Researcher: A glutamate on a helix of our target, outer envelope protein 61, meets a tyrosine, a leucine and a lysine of the starting nanobody.

The target sequence is MMNPEMMRLAEEQMRRMSPDDLARMQRQLASNPDLVKLASESMINMTPHDFKIAFQQLNQTSPEEMLSMAEKLATAKPEEFAAMKAQADAQISHAISGAKALKQQGNELHSRGRYAEAAAKYDLAKDSLKNVPSAAALTLRVQCSLNLMSCYLKSGKFQECLNEGSEVLLGCDDSSNVVVKACYRRGQAYRGLGNLQAAVADLSKAHEISPEDETIAEVLRETQG

The nanobody starts as EVQLVESGGGVVQPGGSLRLSCAASGFTIFNYNLYWYRQAAGIERELIASIKFAIFTNYVKSVKGRFTISRDNSENTMYLQMNSLRAEDTGLYYCATKIRDPRTGTSGYHWGQGTLVTVSS

Structure prediction before any mutation:
Amino acid sequence: MMNPEMMRLAEEQMRRMSPDDLARMQRQLASNPDLVKLASESMINMTPHDFKIAFQQLNQTSPEEMLSMAEKLATAKPEEFAAMKAQADAQISHAISGAKALKQQGNELHSRGRYAEAAAKYDLAKDSLKNVPSAAALTLRVQCSLNLMSCYLKSGKFQECLNEGSEVLLGCDDSSNVVVKACYRRGQAYRGLGNLQAAVADLSKAHEISPEDETIAEVLRETQG
Amino acid sequence: EVQLVESGGGVVQPGGSLRLSCAASGFTIFNYNLYWYRQAAGIERELIASIKFAIFTNYVKSVKGRFTISRDNSENTMYLQMNSLRAEDTGLYYCATKIRDPRTGTSGYHWGQGTLVTVSS
Repeated sequence: MMNPEMMRLAEEQMRRMSPDDLARMQRQLASNPDLVKLASESMINMTPHDFKIAFQQLNQTSPEEMLSMAEKLATAKPEEFAAMKAQADAQISHAISGAKALKQQGNELHSRGRYAEAAAKYDLAKDSLKNVPSAAALTLRVQCSLNLMSCYLKSGKFQECLNEGSEVLLGCDDSSNVVVKACYRRGQAYRGLGNLQAAVADLSKAHEISPEDETIAEVLRETQG
Repeated sequence: EVQLVESGGGVVQPGGSLRLSCAASGFTIFNYNLYWYRQAAGIERELIASIKFAIFTNYVKSVKGRFTISRDNSENTMYLQMNSLRAEDTGLYYCATKIRDPRTGTSGYHWGQGTLVTVSS
């Protein structure tokens, strides 16, 4: 199971790994049946760097291109690996910078009450990062999703807020600050839809994790009574 | 034209199994995150499973360990294997994806028609 925190930890560990550590991780990744199913039998013994490249390509390439990339990775010389890694790192950095700029533009629109336009910026930022397997990218996607939820609430688009919040909460651990914000906003969406039982459940979860937050406590009390 | 068509629903006894299919057309499922939702009578659709980055699956607690989402890219089809079914699993099951419209710069959910699963004791 891969959640945002696990991806962040995996990225950090890959940066710190020796060649022996990378070879060990490659053997572990090669035993992943879902990866083998998607890559074909020719895509074996991937390094962590190869794994990053493969994930960046999986959602943008044909099966034929995937097989070609897997063969290239399996036969690449050390200097070819270095060049591929440098290119992948640059693409990741560029994508993150672009998404940060879009998020900032969304924030400016949001502060002016232009919620539909802000939502479009946050959505574009998320889309630009959907194939970027980086802890920073995952953090940005979640931040944009939470901001999208705020836009939807402000616009009365409660079902859209619910859908976004449920996606954020899927696979999250139960104690993170992300869970507090997503549950609070999804609870407000449920309240807007008239599902007070689900609203209380989400608001109670947020309150349980962050009991000192007076805003959550007040909304929970109002929803209960 | 983007279309999602669910099939495989039916009536099953508690403890039984069903396999749902979601046949996609108008886009290549390999390039998109895919979702299963269910809707019990009188409530909102609930997200229950996702498959992201082609291989990463996530499930809500109520179905984890019993349901398995998968895809077959050559058939452009997603699946939901449902085992150890319970009465609480009764509902209308939808597959979904979110696709960005490059003309408008916005994303929208695309839904199938849904397939009914009834678990009767």

Modeller: That is target Glu167, with both chains numbered sequentially rather than by an antibody scheme. All structures and binding outcomes here are computed, not measured.

Researcher: Does binding survive the nanobody mutation p.Tyr35Phe intact?

Modeller: Yes, it is predicted to stay about the same. Binder Tyr35, in CDR1, rests against target Glu167 and hydrogen-bonds to it. Phenylalanine keeps only the packing. As the pose shifts, binder Lys52 loses its salt bridge to Glu167, but binder Tyr109 gains a hydrogen bond there, which may compensate. Tyr35 stays.

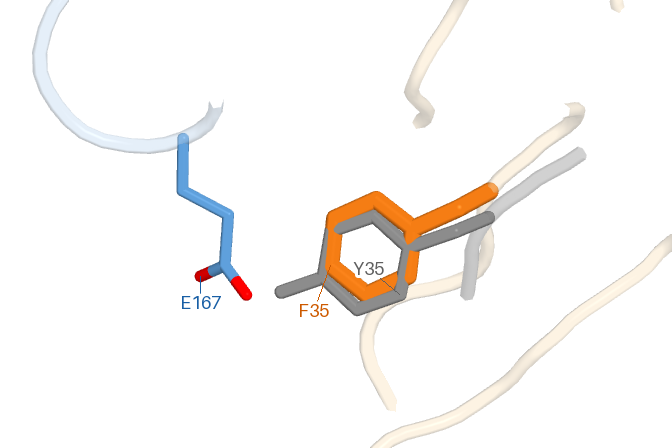
The p.Tyr35Phe mutation beside target Glu167, with the old side chain gray, the new one orange and the target blue. These views use one predicted model apiece and draw its polar contacts as dashes; the text goes by what most predictions agree on, which may be fewer bonds.

Researcher: Is binding better after p.Pro102Gly, or not?

Modeller: Not better; essentially unchanged in the prediction. Neither residue holds a lasting target contact at this CDR3 position. Some CDR2 contacts rearrange without apparent benefit, so proline remains.

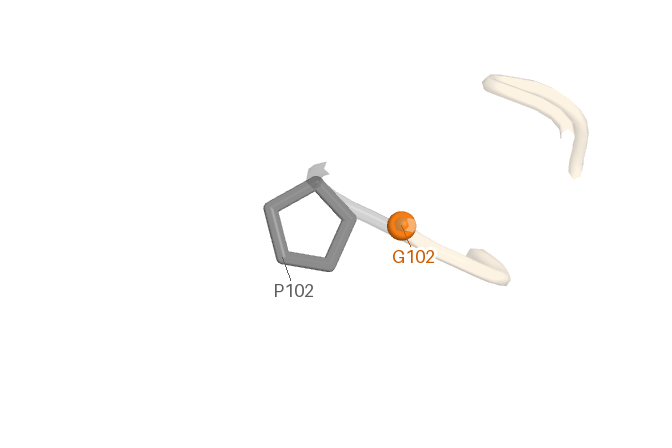
The p.Pro102Gly mutation, with no target residue near enough to draw.

Researcher: What's p.Tyr109Ala likely to do to binding?

Modeller: Likely diminish it greatly. Binder Tyr109, in CDR3, lies against target Asn163, which alanine is probably too short to reach. That is an inference, since the variant cannot be placed reliably on the target.

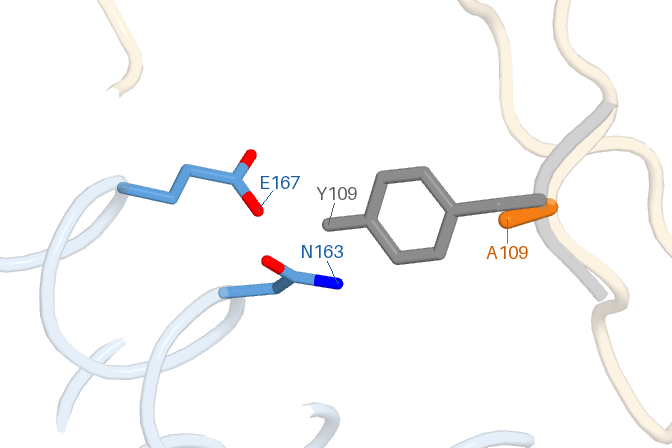
The p.Tyr109Ala variant laid onto the earlier pose, with target Asn163 and Glu167.

Researcher: Does binding survive p.Lys52Phe/p.Ala54Gly/p.Lys98Ser intact?

Modeller: No, it is predicted to weaken sharply, leaving no dependable pose. Beforehand, binder Lys52 in CDR2 pairs with target Glu167, binder Ala54 touches target Leu58, and binder Lys98 in CDR3 forms salt bridges with target Asp123 and Glu164. Removing two positive charges facing an acidic patch is a plausible cause, but this step cannot separate the mutations.

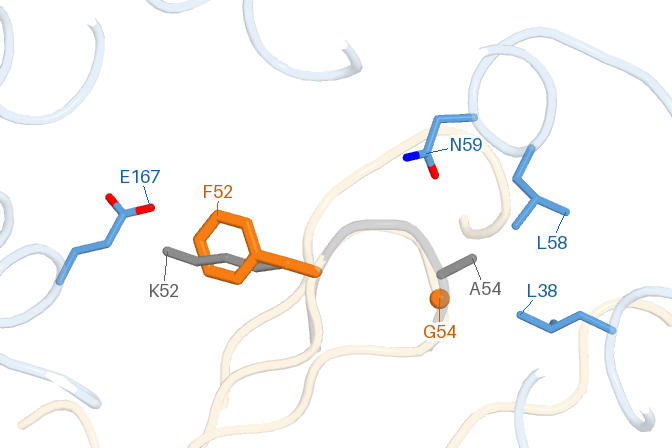
The p.Lys52Phe/p.Ala54Gly mutations laid onto the earlier pose, with target Leu58, Asn59 and Glu167.

Researcher: Is binding better after p.Asn58Ile, or not?

Modeller: It's predicted to be far worse. Binder Asn58, in CDR2, sits against target Leu170. Isoleucine might seem a natural partner for leucine, yet no trustworthy complex emerges, and the contacts don't explain why.

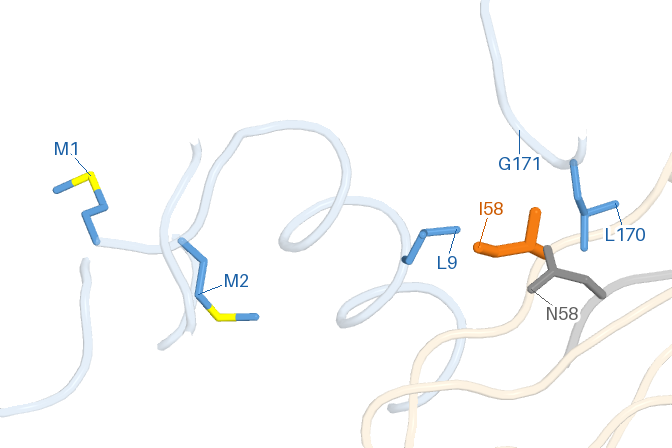
The p.Asn58Ile mutation, with target residues including Leu170 and Gly171.

Researcher: What's p.Phe30Ile/p.Tyr35His/p.Ser107Gly likely to do?

Modeller: Likely reduce binding severely. In the starting design, binder Phe30 in CDR1 leans on target Leu58, Asn59 and Thr61, while binder Tyr35 and Ser107 hydrogen-bond to target Glu167 and Asp123 respectively. All three patches could suffer, but the new pose is uncertain and no single mutation can be blamed.

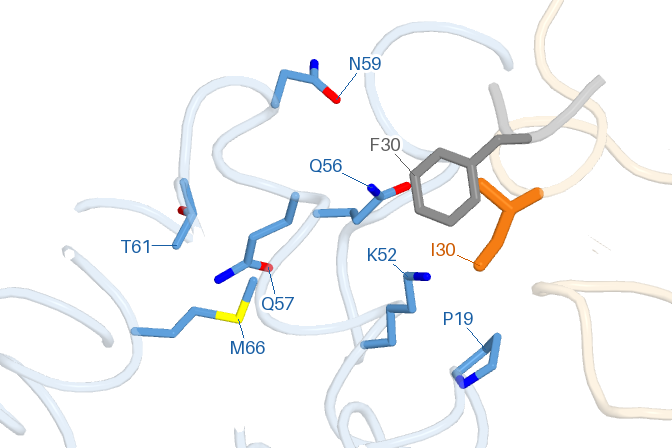
The p.Phe30Ile mutation, with target residues including Gln56, Asn59 and Thr61.

Researcher: Does binding survive p.Phe30Met/p.Asn31Ser/p.Tyr109Thr intact?

Modeller: No, modelled binding falls steeply, with no reliable placement. The binder gives up the rings of Phe30 and Tyr109, whereas its Asn31 only grazes the target to begin with. The result echoes p.Tyr109Ala, though the CDR1 mutations may contribute. The starting sequence is still the best design so far.

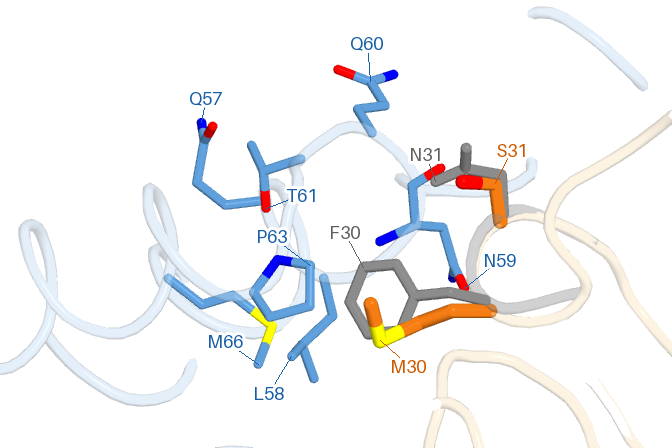
The p.Phe30Met/p.Asn31Ser mutations laid onto the earlier pose, with target Leu58, Asn59, Gln60 and Thr61.

Researcher: Is binding better after p.Thr106Ile, or not?

Modeller: Better, yes, by prediction. Binder Thr106, in CDR3, just brushes target Asp123. In a shifted pose, isoleucine settles against target Ala119 and Ala120, whose methyl groups probably suit a larger, nonpolar partner. Ile106 is carried forward.

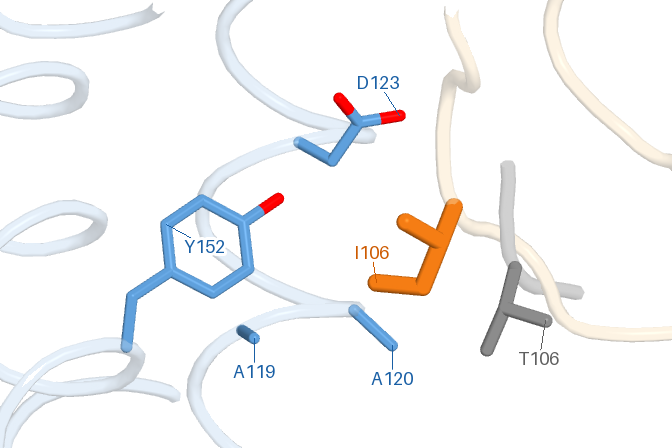
The p.Thr106Ile mutation, with target Ala119, Ala120, Asp123 and Tyr152.

Researcher: What's adding p.Phe56Gly likely to do to binding?

Modeller: Likely enhance it. Neither residue at this CDR2 position keeps a consistent hold on the target, so direct contacts offer no explanation. The pose moves, perhaps because glycine gives the loop more freedom. Gly56 joins Ile106 in the best design so far.

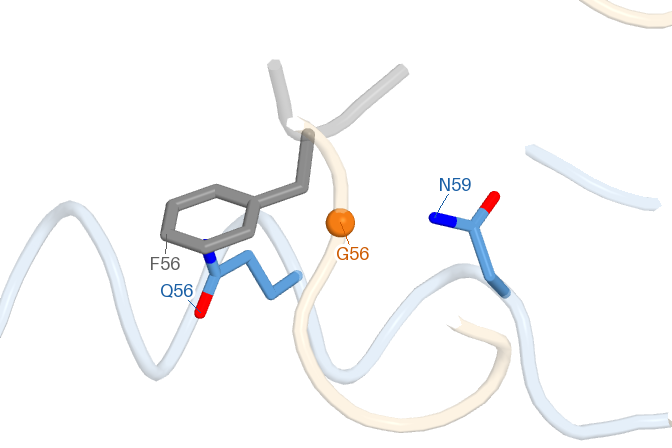
The p.Phe56Gly mutation, with target Gln56 and Asn59.

Researcher: Does binding survive p.Lys98Tyr intact?

Modeller: No, it is expected to weaken greatly. Binder Lys98 now forms salt bridges with target Glu164 and Glu167, despite the like charge of target Lys126 nearby. The variant has no convincing pose, but a neutral ring could not replace those ion pairs. Lysine stays.

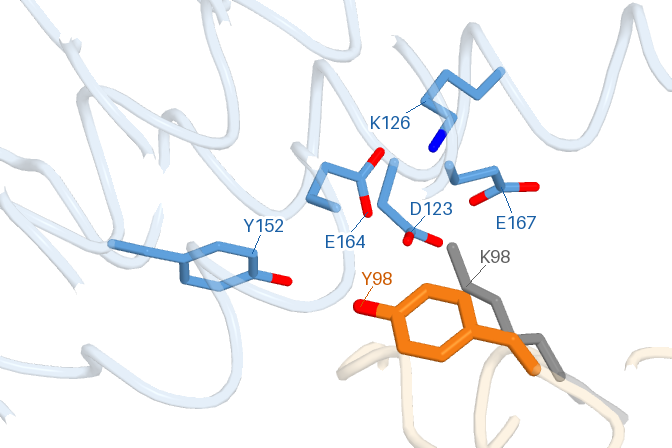
The p.Lys98Tyr variant laid onto the earlier pose, with target Asp123, Lys126, Glu164 and Glu167.

Researcher: Is binding better after p.Phe53Asn/p.Ala54Trp/p.Thr57Asn, or not?

Modeller: Better, yes, as computed. Within CDR2, binder Ala54 only skims target Gln56, Gln57 and Gln60. Tryptophan fits against those glutamines and target Asn131 and Pro133, hydrogen-bonding to Gln60 and the backbone of Asn131. Binder Asn53 keeps phenylalanine's contact with target Gln60 but loses Asn59 and Asn131, while binder position 57 has no regular partner either way.

The broad indole, with its hydrogen-bond donor, plausibly suits this amide-rich surface, although no variant isolates it. All three mutations are carried forward.

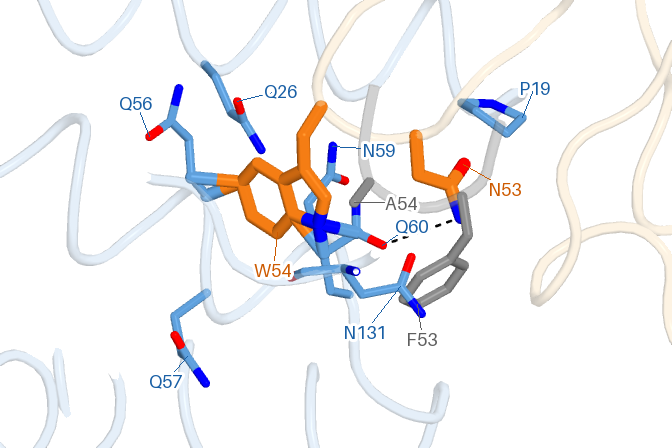
The p.Phe53Asn/p.Ala54Trp mutations, with target residues including Gln56, Gln57, Gln60 and Asn131.

Researcher: What's p.Asn31Gly likely to do to binding?

Modeller: Likely nothing much. Binder Asn31 lightly touches target Lys130 and Asn131, and glycine makes a backbone hydrogen bond to the latter. Meanwhile, Glu44 in the binder's framework loses its packing against target Asn195, possibly offsetting that gain. Asn31 is retained.

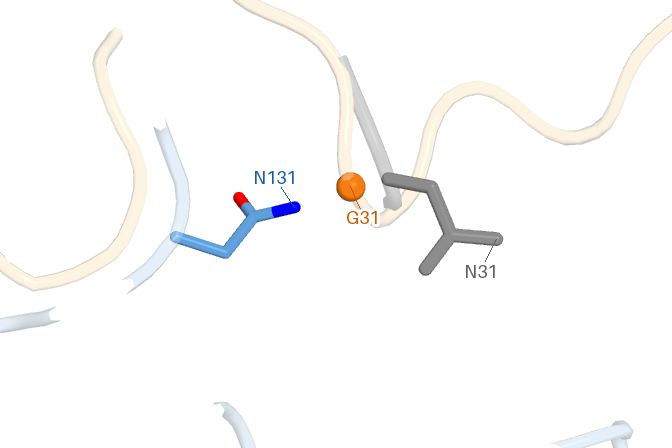
The p.Asn31Gly mutation beside target Asn131, with the old binder laid onto the new pose.

Researcher: Does binding survive p.Ser107Ala intact?

Modeller: No, predicted binding weakens. Binder Ser107, in CDR3, hydrogen-bonds to target Asp123 through both backbone and side chain. Alanine still touches it, but both bonds disappear, and some CDR2 packing is lost as the pose shifts. A new salt bridge from binder Lys98 to Asp123 apparently cannot make up the difference, so serine stays.

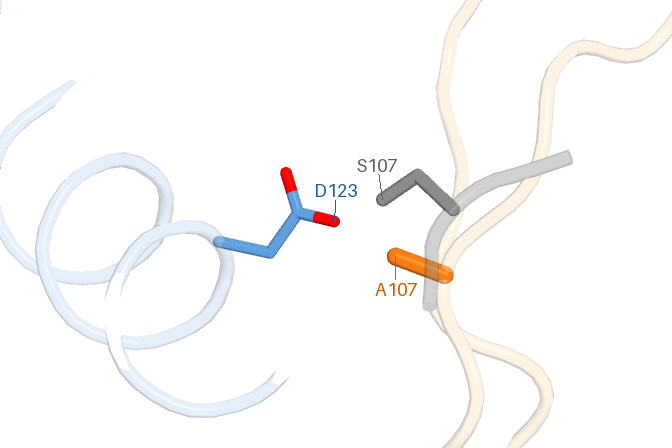
The p.Ser107Ala mutation beside target Asp123.

Researcher: Is binding better after p.Lys98Glu, or not?

Modeller: It's far worse in the prediction. Glutamate gains a salt bridge with target Lys126, but forfeits lysine's bridges and puts negative charge near target Asp123, Glu164 and Glu167. Binder Trp54 also loses its hydrogen bond to target Gln60. Together with the tyrosine result, this suggests the patch favors a positive partner. Lys98 is kept.

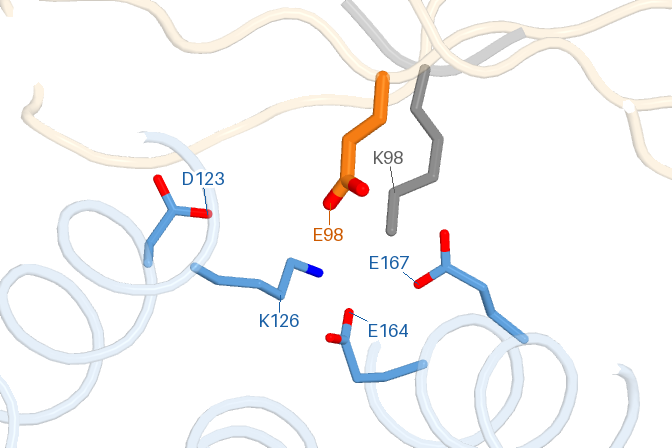
The p.Lys98Glu mutation, with target Asp123, Lys126, Glu164 and Glu167.

Researcher: What's p.Phe30His likely to do to binding?

Modeller: Likely very little. Binder Phe30 now rests only on target Thr61, and histidine just reaches target Gln60. That packing seems to matter little in this pose, and the mutation is not adopted.

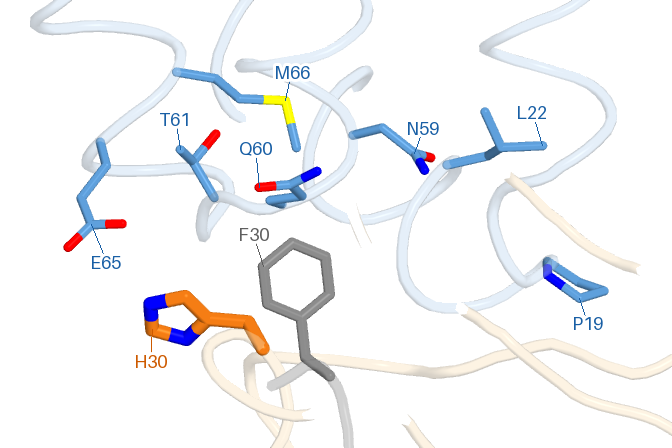
The p.Phe30His mutation, with target residues including Asn59, Gln60 and Thr61.

Researcher: Which design ranks best overall?

Modeller: The one carrying p.Phe53Asn/p.Ala54Trp/p.Phe56Gly/p.Thr57Asn/p.Thr106Ile. It is predicted to bind far better than the start, with a confidently modelled interface.

Its sequence is EVQLVESGGGVVQPGGSLRLSCAASGFTIFNYNLYWYRQAAGIERELIASIKNWIGNNYVKSVKGRFTISRDNSENTMYLQMNSLRAEDTGLYYCATKIRDPRTGISGYHWGQGTLVTVSS

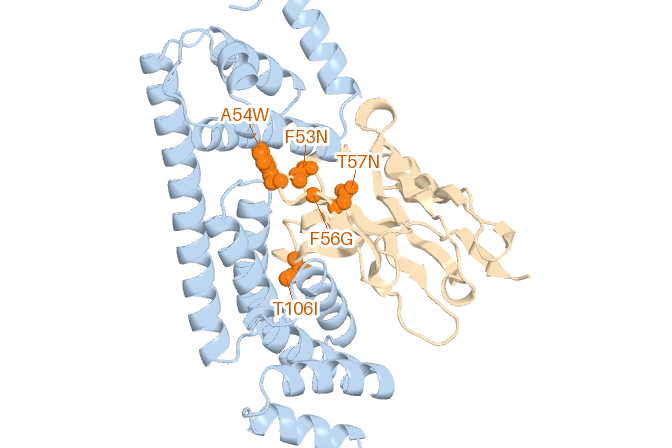
The whole final complex, with the target pale blue, the binder pale orange and side chains that differ from the start as orange spheres.

Researcher: What does this target want from a binder?

Modeller: In CDR3, the predictions favor a positive side chain at 98 facing target Glu164 and Glu167, a serine at 107 hydrogen-bonding to target Asp123, a tyrosine at 109 against target Asn163, and a nonpolar residue at 106 beside target Ala119.

In CDR2, they favor asparagine at 58 by target Leu170, glycine at 56, and tryptophan at 54 spanning target Gln60 and Asn131, though only tested alongside Asn53 and Asn57. Binder Lys52 and Arg100 add salt bridges to target Glu167 and Asp123, but neither is varied alone.

The single substitutions at binder positions 30, 31, 35 and 102 make little predicted difference. The changes the predictions warn against are neutralizing or reversing the charge at 98, removing the hydroxyl at 107, trimming away the ring at 109 and placing isoleucine at 58.